# Antibody Fv design against an arsenate reductase

A lysine on a beta strand is the landmark of this site on an alphaproteobacterial arsenate reductase. Nearby lie a proline-containing loop and a helix bearing several acidic side chains.

Target sequence: MIFYGLKNCDACKLLLKSQPHFKLIDVSLTPVPDDILMEAIAKFGDTLVNKRSTTWRSLDSKTREKKPEDIIKLHPKVMKRPLIKLETGELTLGFQEKNK

Starting Fv: VH: EVQLQESGPSLVKPSQTLSLTCSVTGDSNTYSTWSWIRKFPGNKLEYMGYIYFYGETYYHPSLKSRISITRDTSKNQHYLQLSSVTTEDTATYYCANRPRGYWGEGTLVTVSA VL: DIVLTQSPATLSVTPGDSVSLSCRASQSVKVLLHWYQQKSHESPRLLIKYSSESASGIPSRFSGSGSGTDFTLSINSVETEDFGMYFCQQLGQNARTFGGGTKLEIK

Modelled complex:
Amino acid sequence: MIFYGLKNCDACKLLLKSQPHFKLIDVSLTPVPDDILMEAIAKFGDTLVNKRSTTWRSLDSKTREKKPEDIIKLHPKVMKRPLIKLETGELTLGFQEKNK
Amino acid sequence: EVQLQESGPSLVKPSQTLSLTCSVTGDSNTYSTWSWIRKFPGNKLEYMGYIYFYGETYYHPSLKSRISITRDTSKNQHYLQLSSVTTEDTATYYCANRPRGYWGEGTLVTVSA
Amino acid sequence: DIVLTQSPATLSVTPGDSVSLSCRASQSVKVLLHWYQQKSHESPRLLIKYSSESASGIPSRFSGSGSGTDFTLSINSVETEDFGMYFCQQLGQNARTFGGGTKLEIK
């Protein structure tokens, strides 16, 4: 099982603590595979882009108007994380520890 | 344009290991995933497994004890090994690119004594 | 595994007819379904990706629709080059299963 994120991301660190058998793919070093990116766009749409990120706020208006997949290919850190591939192969986005 | 070509023996004896190569040309530094699929007599397609560009694999559970998918990025090649074959492994074997959906021409492998 | 059931198994038509091919999944795959065409002695060709998006270079007479468990491939005004096998494939799970196929043949 794998997820796409960053080593210093709090939600990613929490996921690794909760599920130590998951493998982190650090998107600052290794791009998301093209098929995973397209599947994520098909499932999550525009919400895949983190418009609250520092990286997104640094983009010019022309770049912000591009398709989500193009923005993420150019600037991987704008992608919301973790993007998790479950044991079944299903993609989920984000991770929060259950309170209950 | 991406082109894929399967190569390897067309005849393999039962209990041996089937080894096939997928050679990729026309592709420039893509972040693709590479699949192996086989088509049995009677037109049944079976998804065997895949390898990501960074080396992680998936194998269908029915094949998990017998299958290996590996890569050599310097040669732009991906490899299928299927051990302990029987006549039921006779099929046309394809490699395929994801997400662009390009398939190789396929190679018929017959398992026969 | 998610089972994909294609119907009909065989569809006999005259060129110029419009047809629809069905693919039903045993559980929801959302829009994560592809359609392929395979003619005799050729490799499969991706027609429709993610239920409804045409692949590059595919004639406009091919279209797809559906989500969840029920999917349709439509061919408007079948041409002689369209005869062959049609397969659906789901991408909702790692075991990316195929349907059993629909054979489109000349009447």

Antibody residues are marked HC (heavy chain) or LC (light chain), and unmarked residues are the target's. Numbering is sequential along each chain. Each step modifies the parent, meaning the best design so far. All structures and outcomes here come from computational prediction, and none has been measured.

## HC Tyr52 to Phe

With HC Tyr52 changed to Phe, the modelled interaction gets stronger, and this variant becomes the parent. In CDR-H2, the tyrosine packs against Pro33 and Ile36 and hydrogen-bonds to Lys85, the landmark lysine. Phenylalanine keeps the packing and rests against Lys85 instead. This largely nonpolar spot probably gains little from a hydroxyl.

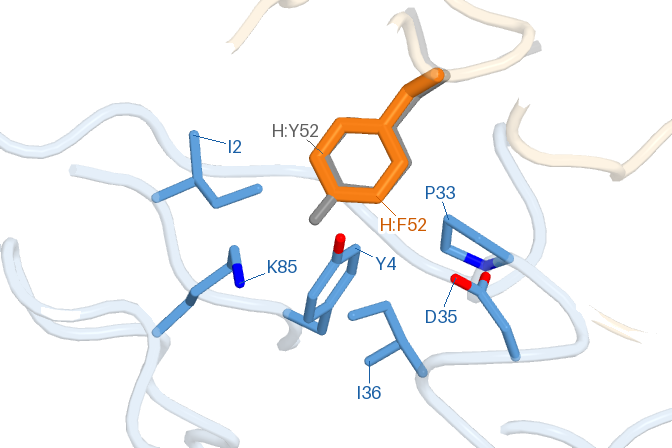
HC Tyr52 to Phe near Pro33, Ile36 and Lys85, with the old side chain gray, the new one orange and target residues blue. Dashes in these pictures mark polar contacts in a single prediction; the description keeps to bonds found in a majority of the models.

## HC Phe52 to Tyr and HC Phe53 to Val

Changing HC Phe52 to Tyr and HC Phe53 to Val is predicted to diminish binding sharply. No reliable pose emerges. The starting design docks with tyrosine at HC 52, which points to the valine: it is probably too small to cover Thr30, Pro31 and Pro33 as HC Phe53 does.

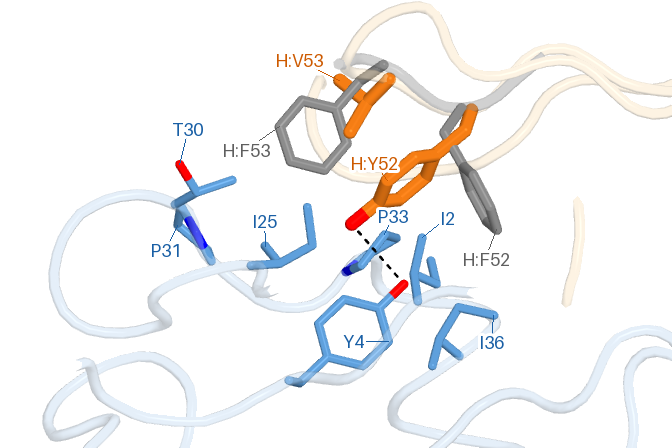
HC Phe52 to Tyr and HC Phe53 to Val, beside Thr30, Pro31, Pro33 and Ile36.

## LC Lys30 to Ile

LC Lys30 to Ile comes out far behind in the prediction. The CDR-L1 lysine lies against Lys43, whereas the variant cannot be placed with confidence. That lone contact between like charges does not explain so large a loss.

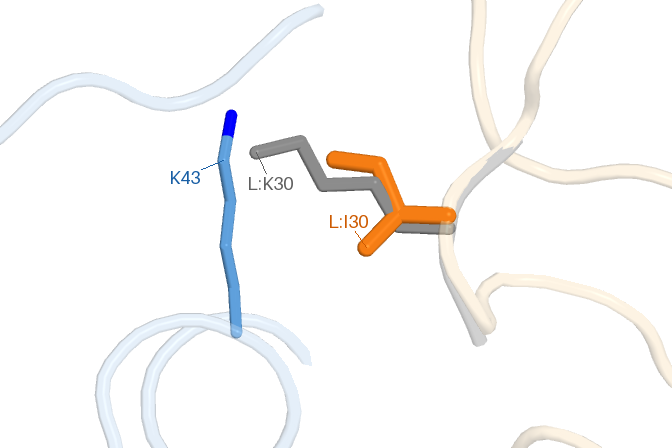
LC Lys30 to Ile near Lys43, with the variant laid onto the parent's pose.

## HC Phe52 to Trp and LC Tyr50 to Phe

Together, HC Phe52 to Trp and LC Tyr50 to Phe are predicted to be very harmful. The docking becomes uncertain. One substitution enlarges the ring against Pro33, Ile36 and Lys85, and the other removes a hydroxyl from the CDR-L2 ring lying on Met38, Glu39 and Ala42. This step cannot separate their effects.

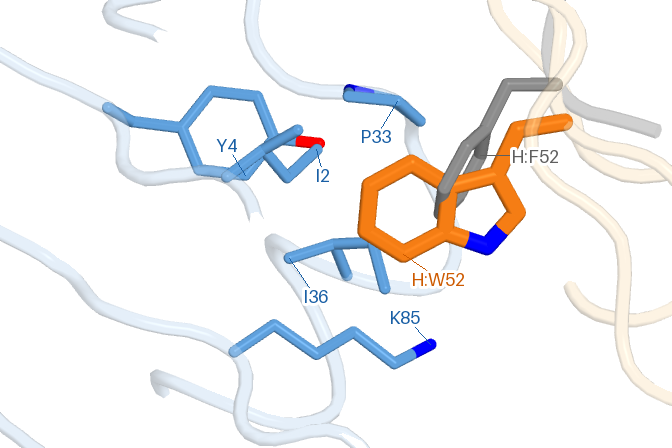
HC Phe52 to Trp, with Pro33, Ile36 and Lys85.

## HC Tyr31 to Phe

When HC Tyr31 becomes Phe, the modelled interaction gets weaker. Either CDR-H1 ring packs on Pro31, the backbone hydrogen bond to Asp34 persists, and HC Thr33 even gains packing against Asp35. The contacts leave the preference for tyrosine unexplained.

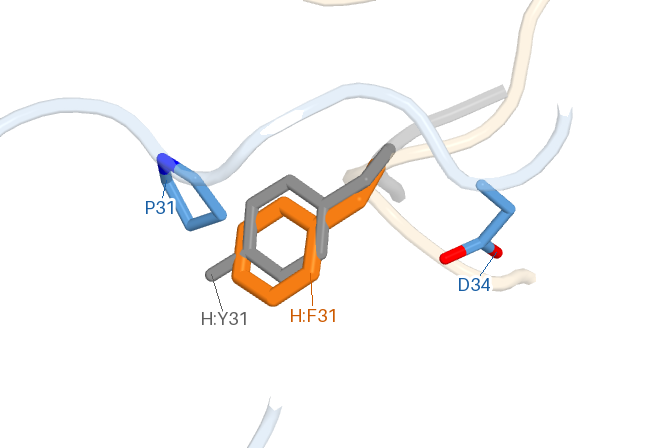
HC Tyr31 to Phe, next to Pro31 and Asp34.

## HC Asn29 to Val and LC Leu32 to Arg

Pairing HC Asn29 to Val with LC Leu32 to Arg leaves the design far behind in the prediction. It has no dependable pose. Valine cannot make the CDR-H1 asparagine's side-chain hydrogen bond to Asp34, and arginine adds length and charge where the CDR-L1 leucine only grazes Glu39 and Ala42. Either could be responsible.

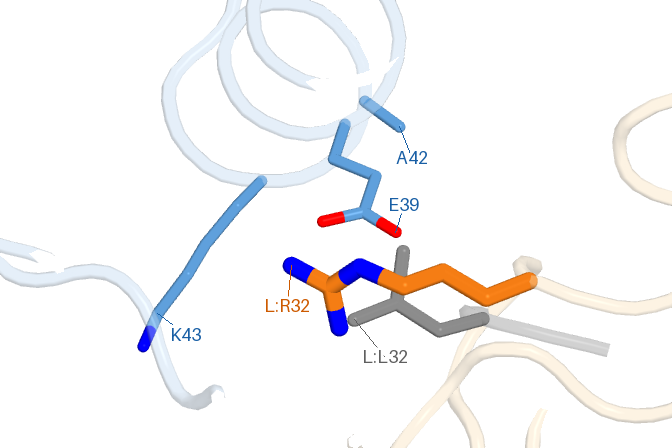
LC Leu32 to Arg, near Glu39, Ala42 and Lys43.

## HC Arg98 to Gly

HC Arg98 to Gly makes the modelled interaction much weaker. The CDR-H3 arginine packs on Asp35 and forms salt bridges with Asp35 and Glu39, while glycine holds no steady contact. LC Arg96 also loses its bridge to Glu39, and HC Pro99 its packing on Asp34. New contacts, from HC Arg100 to Asp34 and HC Thr33 to Asp35, apparently cannot replace a positive charge that reaches two carboxylates.

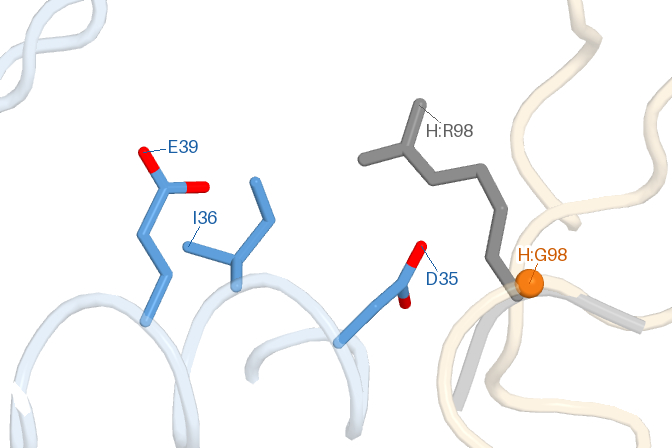
HC Arg98 to Gly, facing Asp35, Ile36 and Glu39.

## HC Phe52 to Trp

On its own, HC Phe52 to Trp is predicted to diminish binding greatly. No convincing pose is found, probably because the indole is too bulky for the space among Pro33, Ile36 and Lys85. This could account for the earlier paired result, leaving the effect of LC Tyr50 to Phe unknown.

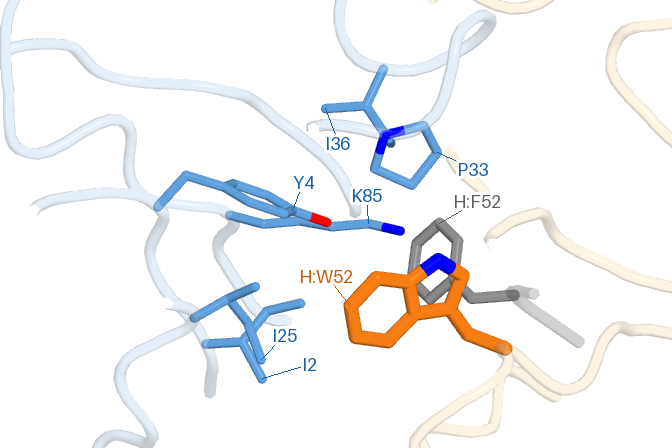
HC Phe52 to Trp, among Ile2, Tyr4, Pro33, Ile36 and Lys85.

## LC Asn94 to Asp

LC Asn94 to Asp is predicted to boost binding and is carried forward. In CDR-L3, the asparagine's hydrogen bond to Lys85 becomes a salt bridge. A hydrogen bond to the Glu87 backbone goes, but the backbone bond and packing with Thr88 remain, and packing extends to Gly89. The likely benefit is a complementary charge with almost no change of shape.

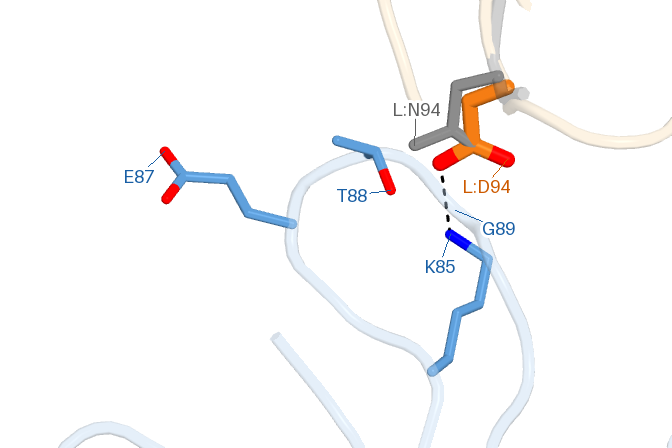
LC Asn94 to Asp, with Lys85, Glu87, Thr88 and Gly89.

## HC Pro99 to Phe

Replacing HC Pro99 with Phe is predicted to be strongly harmful. The ring keeps proline's packing on Asp34 and Asp35 and also reaches Met38, but HC Phe52 loses contact with Lys85. Proline may hold CDR-H3 in a shape that matters more than added surface.

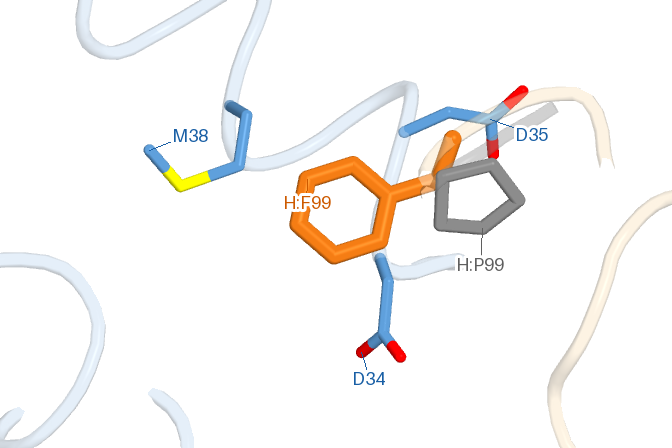
HC Pro99 to Phe, against Asp34, Asp35 and Met38.

## LC Asp94 to Ala

The modelled interaction gets far weaker with LC Asp94 to Ala. The variant does not dock reliably. A methyl group offers Lys85 neither a salt bridge nor a hydrogen bond, suggesting that this position needs a polar partner for the lysine.

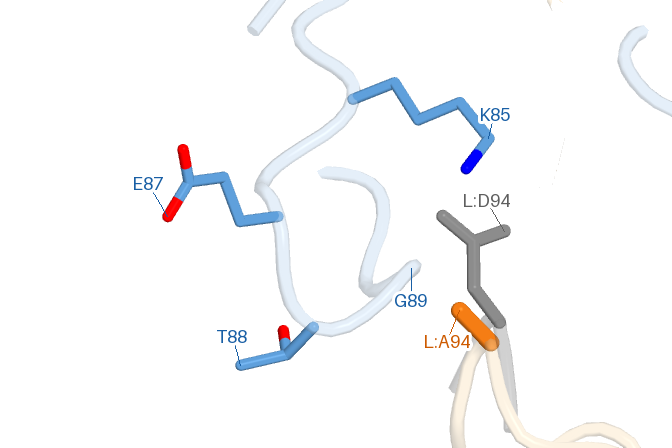
LC Asp94 to Ala, near Lys85, Thr88 and Gly89.

## HC Asn29 to Ile and LC Leu32 to Val

The combination of HC Asn29 to Ile and LC Leu32 to Val falls far behind in the prediction. Its placement is uncertain. Again a nonpolar side chain replaces the hydrogen-bond partner of Asp34, while the residue beside Glu39 and Ala42 now shrinks. The lost bond is a plausible common cause, but neither position is tested alone.

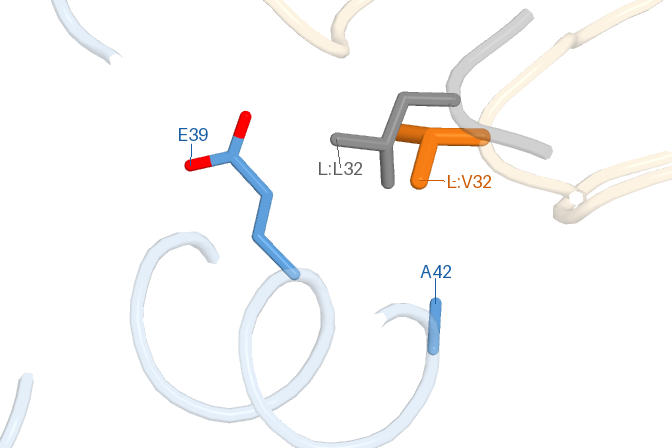
LC Leu32 to Val, beside Glu39 and Ala42.

## LC Leu91 to Trp

LC Leu91 to Trp is predicted to weaken binding substantially. The CDR-L3 leucine only brushes Glu39. Tryptophan packs on Asp35, as does HC Thr33, while HC Arg98 loses both its packing there and its salt bridge to Glu39. The large ring seems to crowd out the arginine.

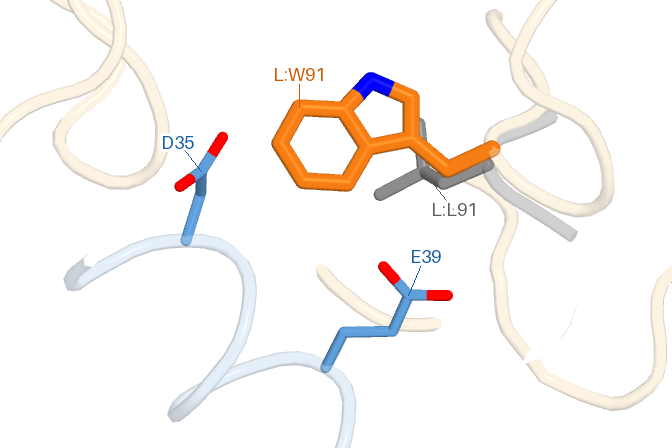
LC Leu91 to Trp, with Asp35 and Glu39.

## LC Asp94 to Trp

With LC Asp94 changed to Trp, the design comes out far behind in the prediction. As with alanine, no trustworthy pose results. Tryptophan cannot pair with the charge of Lys85 and may also crowd Thr88 and Gly89. Small and large nonpolar replacements thus fare alike.

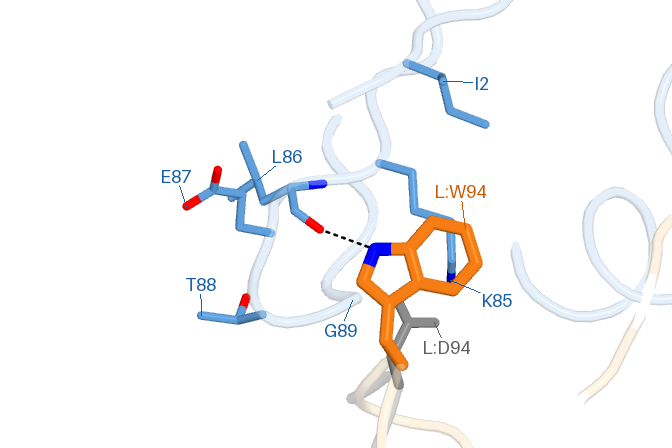
LC Asp94 to Trp, alongside Lys85, Thr88 and Gly89.

## HC Phe52 to Ile and LC Gly92 to Asn

HC Phe52 to Ile with LC Gly92 to Asn is predicted to be helpful, and both enter the parent. Isoleucine keeps the packing on Pro33 but gives up Ile36 and Lys85. In CDR-L3, asparagine skims Gly89 and Glu90 as glycine does, and lightly touches Lys43. These contacts do not explain the gain, and neither substitution can be credited alone.

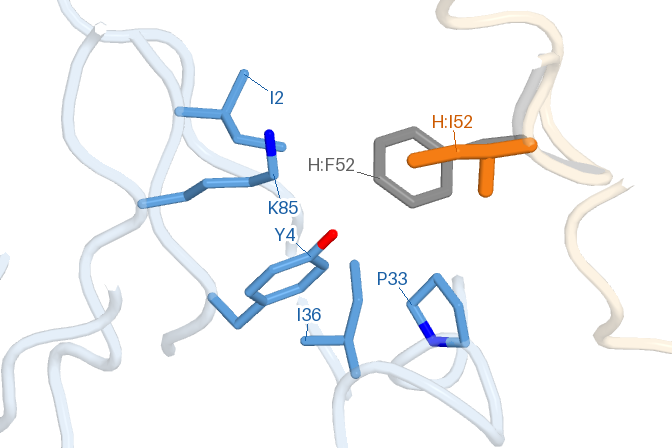
HC Phe52 to Ile, near Pro33, Ile36 and Lys85.

## LC Arg96 to Tyr

Changing LC Arg96 to Tyr makes the modelled interaction much weaker. The CDR-L3 arginine forms a salt bridge with Glu39, whereas tyrosine makes only glancing contact with Glu39 and Lys85. LC Leu32 also loses its packing on Glu39. A neutral ring appears to be a poor partner for this carboxylate.

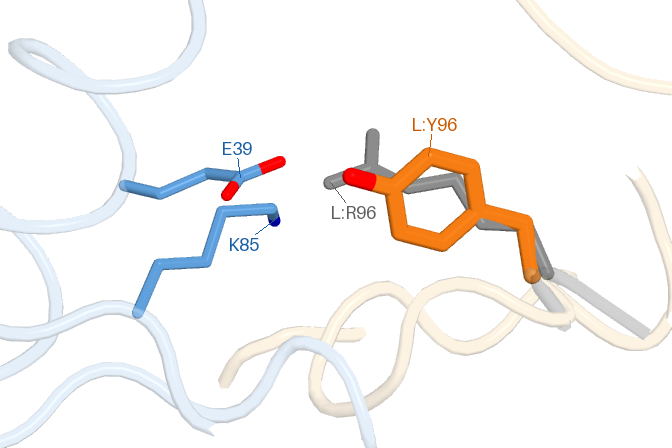
LC Arg96 to Tyr, with Glu39 and Lys85.

## LC Lys30 to Ser

LC Lys30 to Ser is predicted to diminish binding severely. The pose shifts, and serine grazes Ile25 instead of lying on Lys43. HC Asn29 loses its hydrogen bond to Asp34, HC Tyr54 its packing on Ile25, and LC Asp94 its packing on Thr88. Since isoleucine also fares badly, the lysine's length or charge may help orient the Fv.

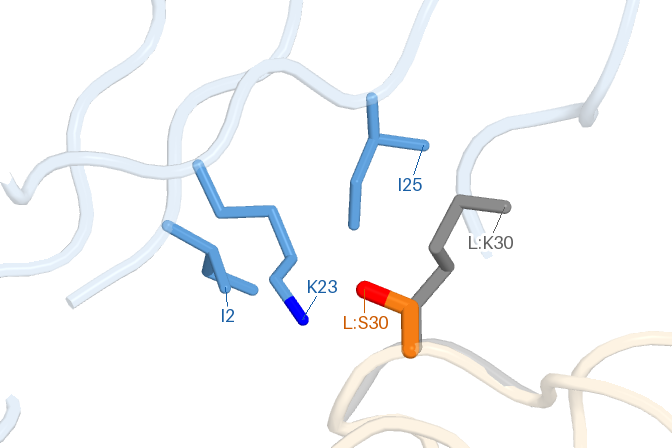
LC Lys30 to Ser near Ile2, Lys23 and Ile25, with the parent laid onto the variant's pose.

## The best design

The best design combines HC Tyr52 to Ile, LC Gly92 to Asn and LC Asn94 to Asp. It comes out far ahead of the start in the prediction, with a confidently modelled interface.

Final Fv: VH: EVQLQESGPSLVKPSQTLSLTCSVTGDSNTYSTWSWIRKFPGNKLEYMGYIIFYGETYYHPSLKSRISITRDTSKNQHYLQLSSVTTEDTATYYCANRPRGYWGEGTLVTVSA VL: DIVLTQSPATLSVTPGDSVSLSCRASQSVKVLLHWYQQKSHESPRLLIKYSSESASGIPSRFSGSGSGTDFTLSINSVETEDFGMYFCQQLNQDARTFGGGTKLEIK

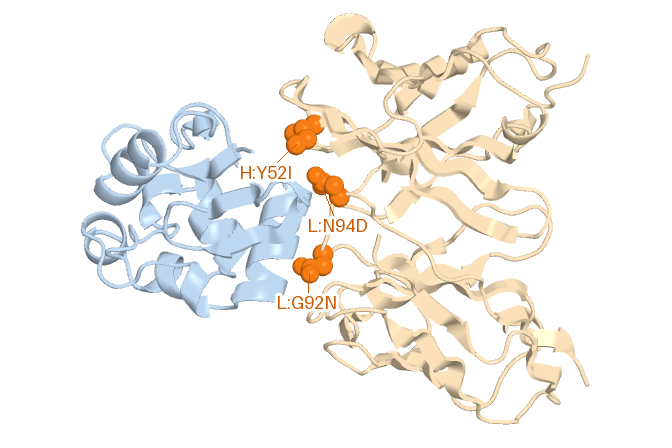
The final complex, with the target pale blue, the Fv pale orange and side chains that differ from the start as orange spheres.

## What the target wants

The predictions favor complementary charges: aspartate at LC 94 for Lys85, arginine at HC 98 for Asp35 and Glu39, and arginine at LC 96 for Glu39.

Around Pro31 and Pro33, they favor tyrosine at HC 31, phenylalanine at HC 53 and a medium-sized nonpolar residue at HC 52, either phenylalanine or, alongside LC Asn92, isoleucine. HC Pro99 and LC Lys30 are best kept, as, less certainly, is HC Asn29 for Asp34.

Other modelled contacts are never varied alone: HC Tyr54 with Tyr4 and Ile25, HC Glu56 with Lys23, HC Tyr50 with Lys85, and LC Tyr50 along the helix.

The predictions argue against neutralizing the tested salt bridges and against adding bulky rings at HC 99, LC 91 or LC 94, or tryptophan at HC 52.